Student: The site on this bacterial DUF5615 domain-containing protein mixes charged arginines with greasy valines on its helices, beside a strand offering backbone hydrogen bonds. How does a nanobody satisfy all three?

The target is: MKLYLDADLSPRIAAALRARGVDTASAHEVGMARASDPEQLAFAAREARCLVTADVRHFRTLGVEAVREQRPHAGIILSSPRFRGAIGAIVGALARVAPRYPGGLGEYDVIYLTREPAR

The starting nanobody, numbered sequentially rather than by an antibody scheme, is: QVQLQESGGGLVQPGGSLRLSCAASGFTLSDYDMSWVRQAPGEGREWVSYIIGGDGTTYYADSVKGRFTIARDNVKNTLYLLMDSLKSDDTAVYYCARLRDEDEVEFEVVPLFVWGQGTQVTVSS

In silico complex, binder last:
């Protein structure tokens, strides 16, 4: 799974994920930090990267709109507000999720990522 | 608990009609965005039709527009897909899906939609 971090997420998360062997880009690193939410999603899709965002409301809406309008993407991960300010927790969670989806998410897939433990 | 149970699939000739049903339990169907999704052999999933919770605005994929109708029966708490003018290309497993509330997210990884088990539709001469 290749990741693209929305402008809402620190580029330090991308650096930490790359250090752990997860192919990750950041909107801040690629000059997309001021792009609109639809432009961020389209860029991630062109790069075959699953978009990761803390802007749950807007990207949830975009995920639903993508289904209704038949506009495929490379997947969306909605990061829970419980991760706010917890860079280490976000890195740990994404590092556990990325190996589960070696080919990435499907064209319309949206998943929530929370701090709640599995079990 | 939330459950979605599809039925009404089967074998039909080209040009035929079929009605799929999705019985919902554990929630009020009309309050939620609902969808029909199909997956044919060797293809990805295709979102066929969508209905907005509350106001009931409907959307259709271009591949089925004018042939398929999504509807809900709030008394029976059941979602329908009425399929007319069926083609061999409509052969697929058809799934009912409900948009998940943000409050229903309690596990580390949760899909945006709650899915049924699927019902097979086969269009063959």
């Amino acid at each position: 799974m290749k990741l693209y971090l929305d402008a809402d997420l620190s580029p330090r998360i991308a650096a930490a994920l790359r250090a752990r062997g997860v192919d990750t880009a950041s909107a801040h690193e690629v000059g997309m930090a001021r792009a609109s939410d639809p432009e961020q999603l389209a860029f991630a899709a062109r790069e075959a990267r699953c978009l990761v965002t803390a802007d749950v409301r807007h990207f949830r809406t975009l995920g639903v709109e993508a289904v209704r309008e038949q506009r495929p993407h490379a997947g969306i991960i909605l990061s829970s507000p419980r991760f706010r300010g917890a860079i280490g927790a976000i890195v740990g969670a994404l590092a556990r999720v990325a190996p589960r989806y070696p080919g990435g998410l499907g064209e319309y897939d949206v998943i929530y990522l929370t701090r709640e433990p599995a079990r | 608990q939330v459950q979605l149970q599809e039925s009404g699939g089967g074998l039909v000739q080209p040009g035929g009609s079929l009605r799929l049903s999705c019985a919902a339990s554990g929630f009020t169907l009309s309050d939620y965005d609902m969808s029909w999704v199909r997956q044919a052999p060797g293809e990805g999933r295709e979102w066929v039709s969508y209905i907005i919770g509350g106001d009931g605005t409907t959307y259709y994929a271009d591949s089925v527009k004018g042939r398929f109708t999504i509807a809900r029966d709030n008394v029976k708490n059941t979602l329908y897909l009425l399929m007319d003018s069926l083609k061999s290309d409509d052969t697929a497993v058809y799934y009912c899906a409900r948009l998940r509330d943000e409050d229903e997210v309690e596990f580390e990884v949760v899909p945006l939609f709650v899915w049924g088990q699927g019902t097979q539709v086969t269009v063959s001469s």

Tutor: Its CDR3 pairs with the target's strand, while CDR2 rests against the helix carrying target V64, V67 and R68. All structures and effects here come from comparing computed models of the interface, not from measurement.

Student: What does the first swap, V110K in the binder's CDR3, do?

Tutor: The modelled interaction gets weaker. Binder V110 shares a backbone hydrogen bond with target Y112, and the lysine variant cannot be placed reliably. Branched valine may better support an extended backbone.

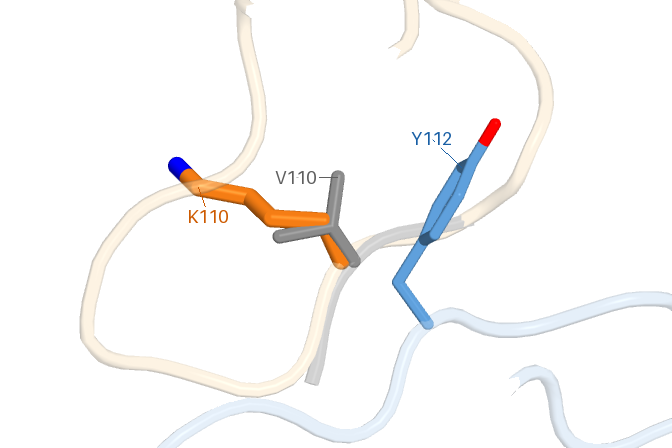
V110K beside target Y112, with the old side chain gray, the new one orange and target residues blue. These views use one predicted model apiece and draw its polar contacts as dashes; the discussion ignores those that don't recur across predictions.

Student: And Y50H in CDR2?

Tutor: It is strongly disfavored by the calculation. The tyrosine lies against target V64, V67 and R68, whereas histidine yields no dependable binding geometry. A smaller, more polar ring probably covers that surface poorly.

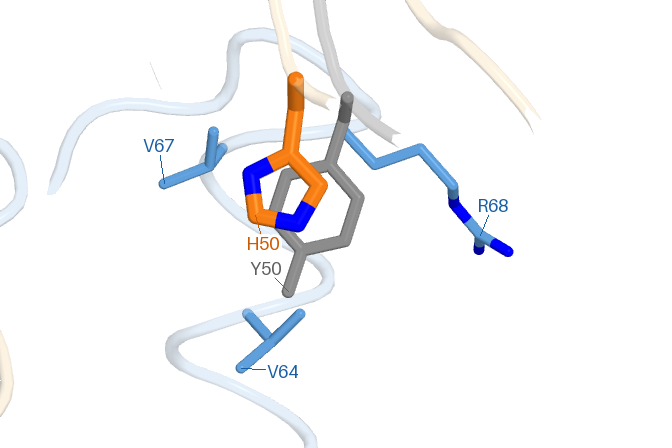
Y50H with target V64, V67 and R68.

Student: What about E108D/V110G?

Tutor: That is a poorer predicted binder, with uncertain placement. Binder E108 normally forms a salt bridge with target R96 and pairs with the backbone of target T114. Aspartate shortens the reach and glycine may loosen the pairing with target Y112, so either could be responsible.

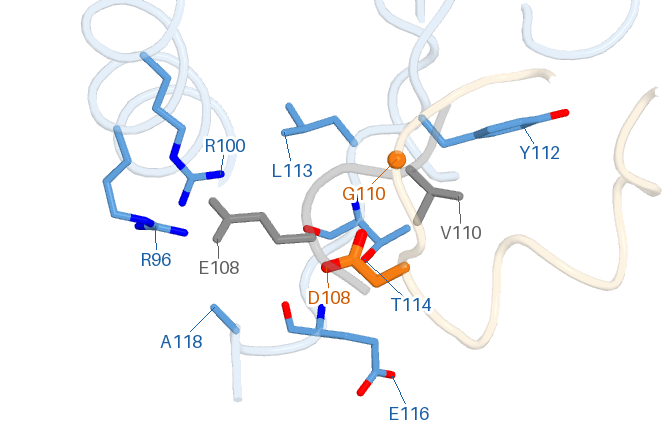
E108D/V110G laid onto the earlier pose, near target R96, Y112 and T114.

Student: How does Y50P fare?

Tutor: It is predicted to be highly deleterious, and the model finds no trustworthy arrangement. Proline removes the aromatic ring covering the target helix and may distort the binder's backbone too.

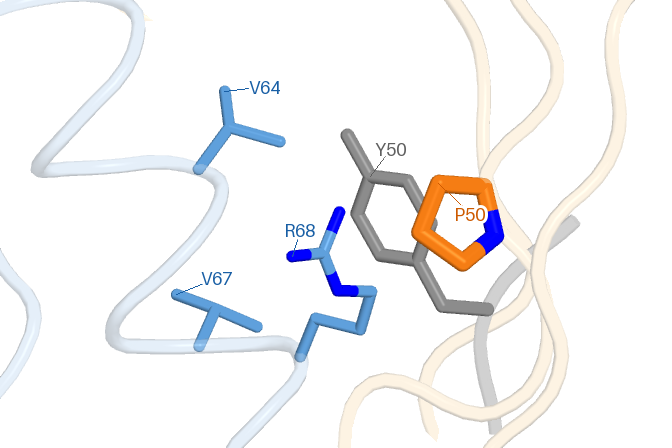
Y50P with target V64, V67 and R68.

Student: And the step D33N/V109N?

Tutor: The calculation disfavors it, so the start remains the best design so far. Binder D33 only grazes target V64, while binder V109 sits against target I111. The new contacts are uncertain. A polar amide may suit that isoleucine poorly, though neither swap is tested alone.

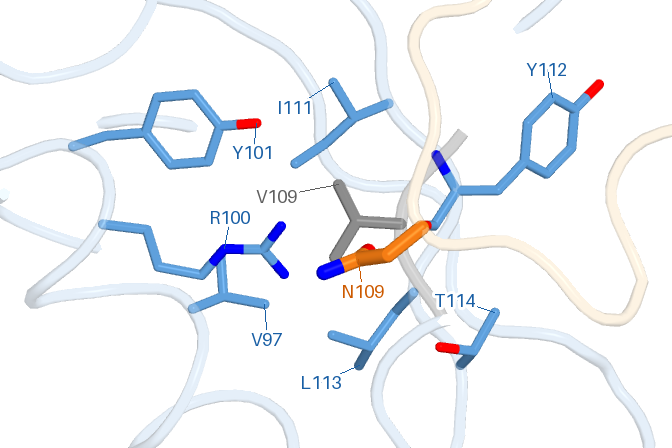
V109N among target residues including V97, Y101 and I111.

Student: What happens with P111F?

Tutor: The modelled interaction gets stronger, and this becomes the best design so far. Proline merely brushes target V110 and I111, but phenylalanine settles against target Y101, D109 and I111, plausibly covering surface that proline leaves bare. Binder F107 also gains contact with target E116.

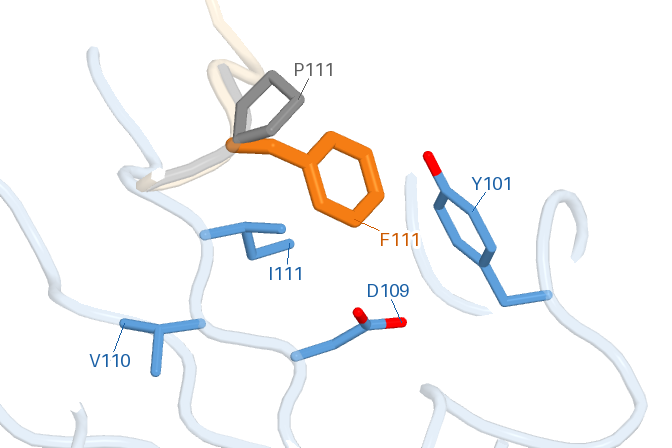
P111F with target Y101, D109, V110 and I111.

Student: What does adding E102P/F107G do?

Tutor: It is predicted to be beneficial, and both swaps join P111F in the best design so far. Proline touches target R60, as the glutamate does. Binder position 107 trades packing against target R115 and E116 for a backbone hydrogen bond to target T114, which binder V105 stops touching. Proline might steady the loop while glycine lets it turn, but their contributions cannot be separated.

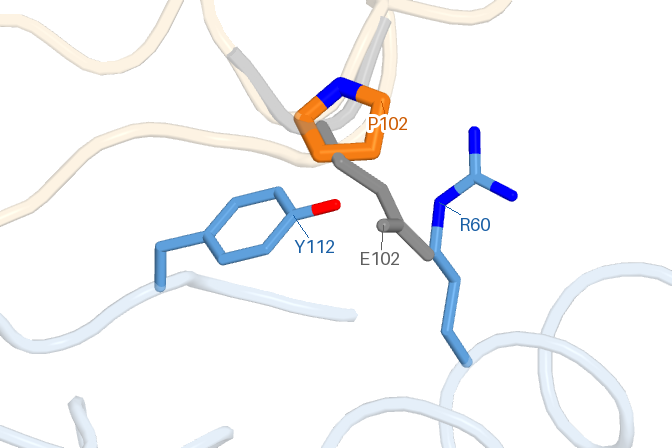
E102P with target R60 and Y112.

Student: On that background, what about Y59W/L99W?

Tutor: It is a much poorer predicted binder. Binder W59 scarcely reaches target R68, which the tyrosine lies against, and position 99 shifts from target R60 and V64 to V64 and V67. Binder Y50 loses target V67, and binder I52 loses target R68. The bulky rings seem to unsettle CDR2, outweighing gains such as a salt bridge from binder E108 to target R100.

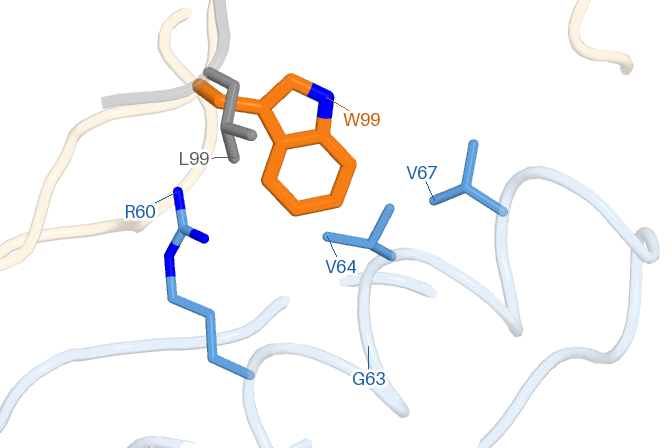
L99W with target R60, G63, V64 and V67.

Student: And E108D alone?

Tutor: Predicted binding weakens. Glutamate makes a salt bridge to target R96 and backbone hydrogen bonds with target T114 and E116. Aspartate instead bridges to target R100 and touches target P117. The charge is unchanged, so length appears to matter.

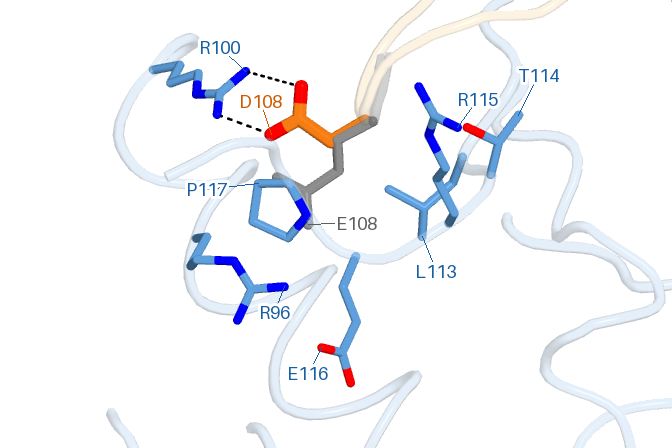
E108D near target R96, R100, T114, E116 and P117.

Student: What comes of R100G/V110A in the binder?

Tutor: The modelled interaction gets far weaker. Both positions keep their backbone hydrogen bonds, to target R60 and Y112 respectively, and some packing is even gained elsewhere, so the contacts don't explain it.

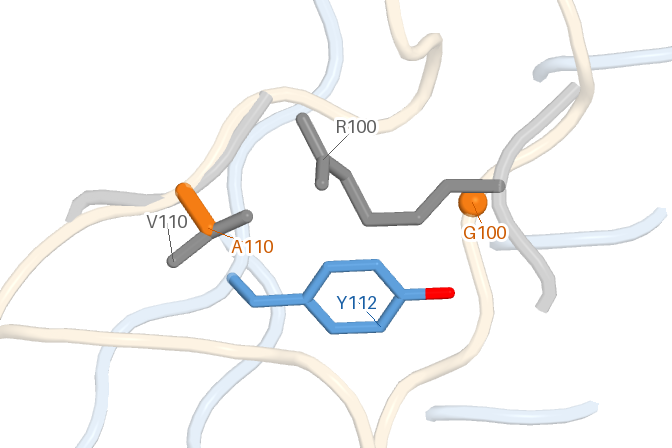
R100G/V110A with target Y112.

Student: How about I52W/L112F?

Tutor: The calculation strongly disfavors it. Binder I52 leans on target R68, and binder L112 nestles among target R60, V110 and Y112. The variant has no reliable placement, perhaps because one or both larger rings are crowded.

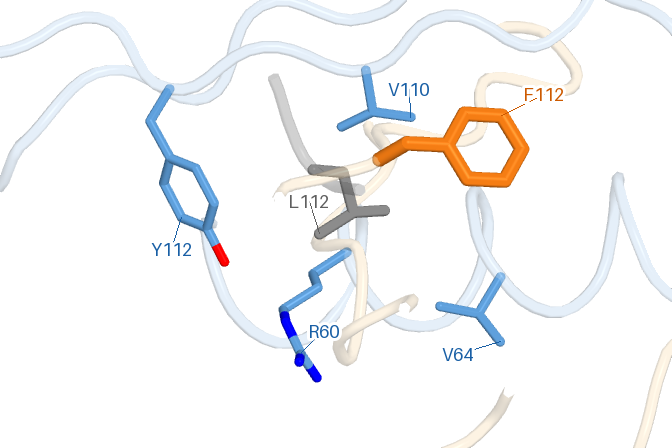
L112F laid onto the earlier pose, with target R60, V64, V110 and Y112.

Student: And V105Y/V110T?

Tutor: This step is predicted to be roughly neutral and is not carried forward. Tyrosine still contacts target Y112 and threonine keeps the backbone bond to it, though binder L112 loses touch with that residue. Threonine branches like valine, which may explain the tolerance.

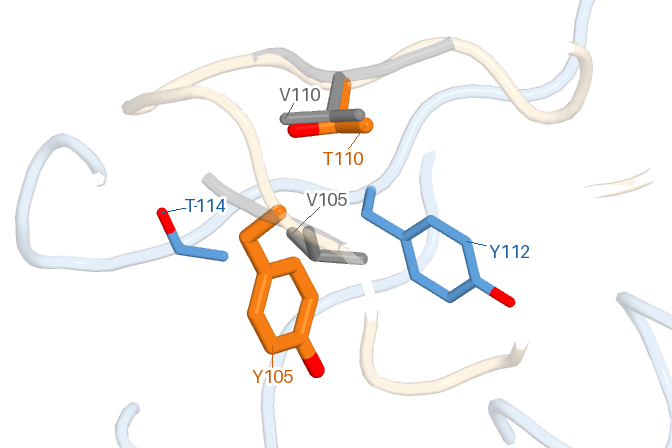
V105Y/V110T with target Y112 and T114.

Student: What does Y50D/E108D give?

Tutor: A far poorer predicted binder, whose contacts cannot be trusted. It lacks both the ring against target V67 and R68 and the glutamate reaching target R96. E108D alone costs less, suggesting that losing the tyrosine adds to the damage.

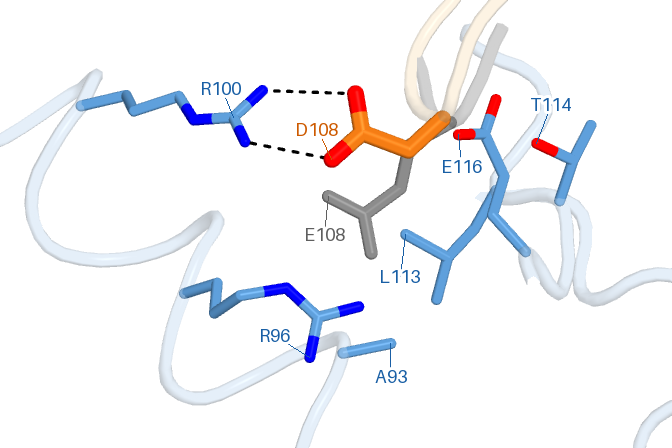
E108D near target A93, R96, R100 and T114.

Student: What about L112K?

Tutor: Modelled binding falls sharply. Leucine packs beside target R60 and pairs with the backbone of target V110, while the lysine variant finds no convincing fit. A positive charge is probably unwelcome in a largely nonpolar niche next to arginine.

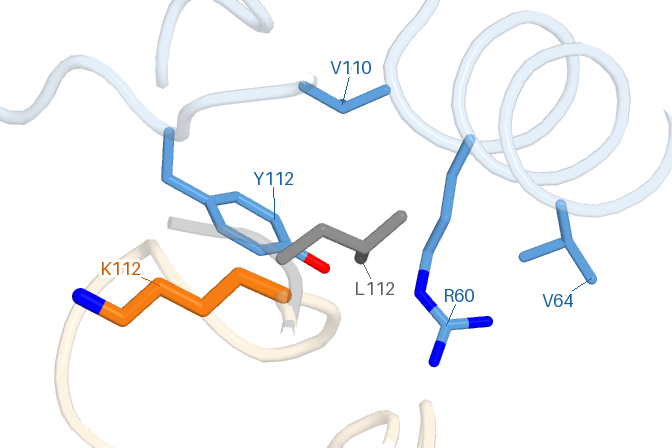
L112K laid onto the earlier pose, with target R60, V64, V110 and Y112.

Student: And L112H?

Tutor: It too is predicted to be highly deleterious. Histidine keeps leucine's partners and backbone bond, so lost contacts are not the explanation. Burying a polar ring there may be costly.

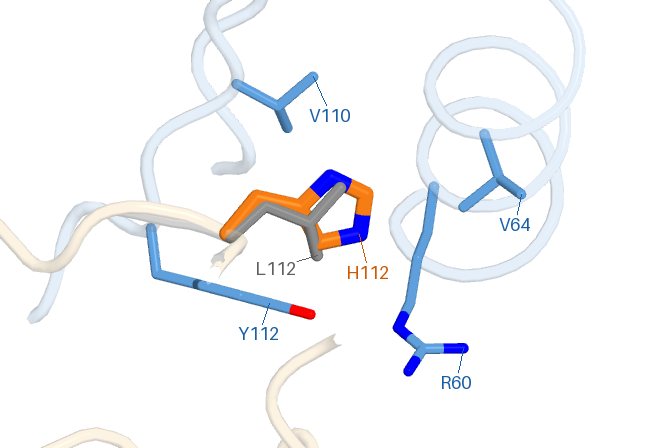
L112H with target R60, V64, V110 and Y112.

Student: Which design ranks highest overall?

Tutor: E102P/F107G/P111F, a far better predicted binder than the start, with a confidently modelled interface: QVQLQESGGGLVQPGGSLRLSCAASGFTLSDYDMSWVRQAPGEGREWVSYIIGGDGTTYYADSVKGRFTIARDNVKNTLYLLMDSLKSDDTAVYYCARLRDPDEVEGEVVFLFVWGQGTQVTVSS

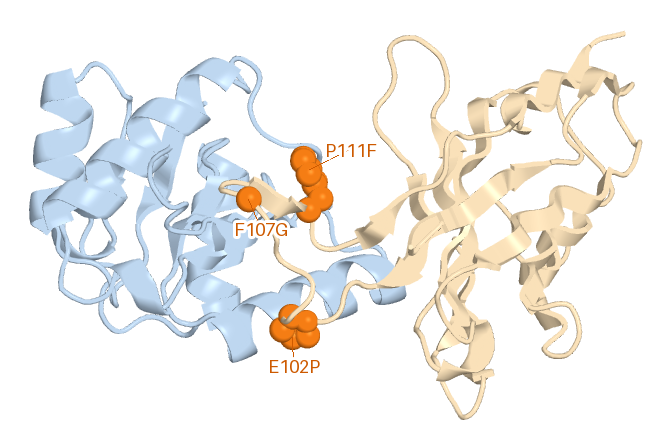
The final complex, with the target pale blue, the binder pale orange and side chains that differ from the start as orange spheres.

Student: So what does this target want from a binder?

Tutor: The predictions favor a CDR3 whose positions 108, 110 and 112 pair with the backbone of target T114, Y112 and V110. Along that binder stretch, they prefer glutamate at 108 to reach target R96, an aromatic ring at 111 and leucine at 112, probably with a nonpolar residue at 109 and a branched one like valine at 110. Proline at 102 and glycine at 107 are favored as a pair. Against the target helix, they favor binder Y50, accompanied by W47, I52, Y59 and L99, with binder D33 bridging to target R68.

They argue against shortening binder E108, replacing Y50 with smaller residues, putting lysine at 110 or placing polar side chains at 112. Larger rings at 52, 59, 99 and 112 also look risky, although that evidence comes only from paired swaps.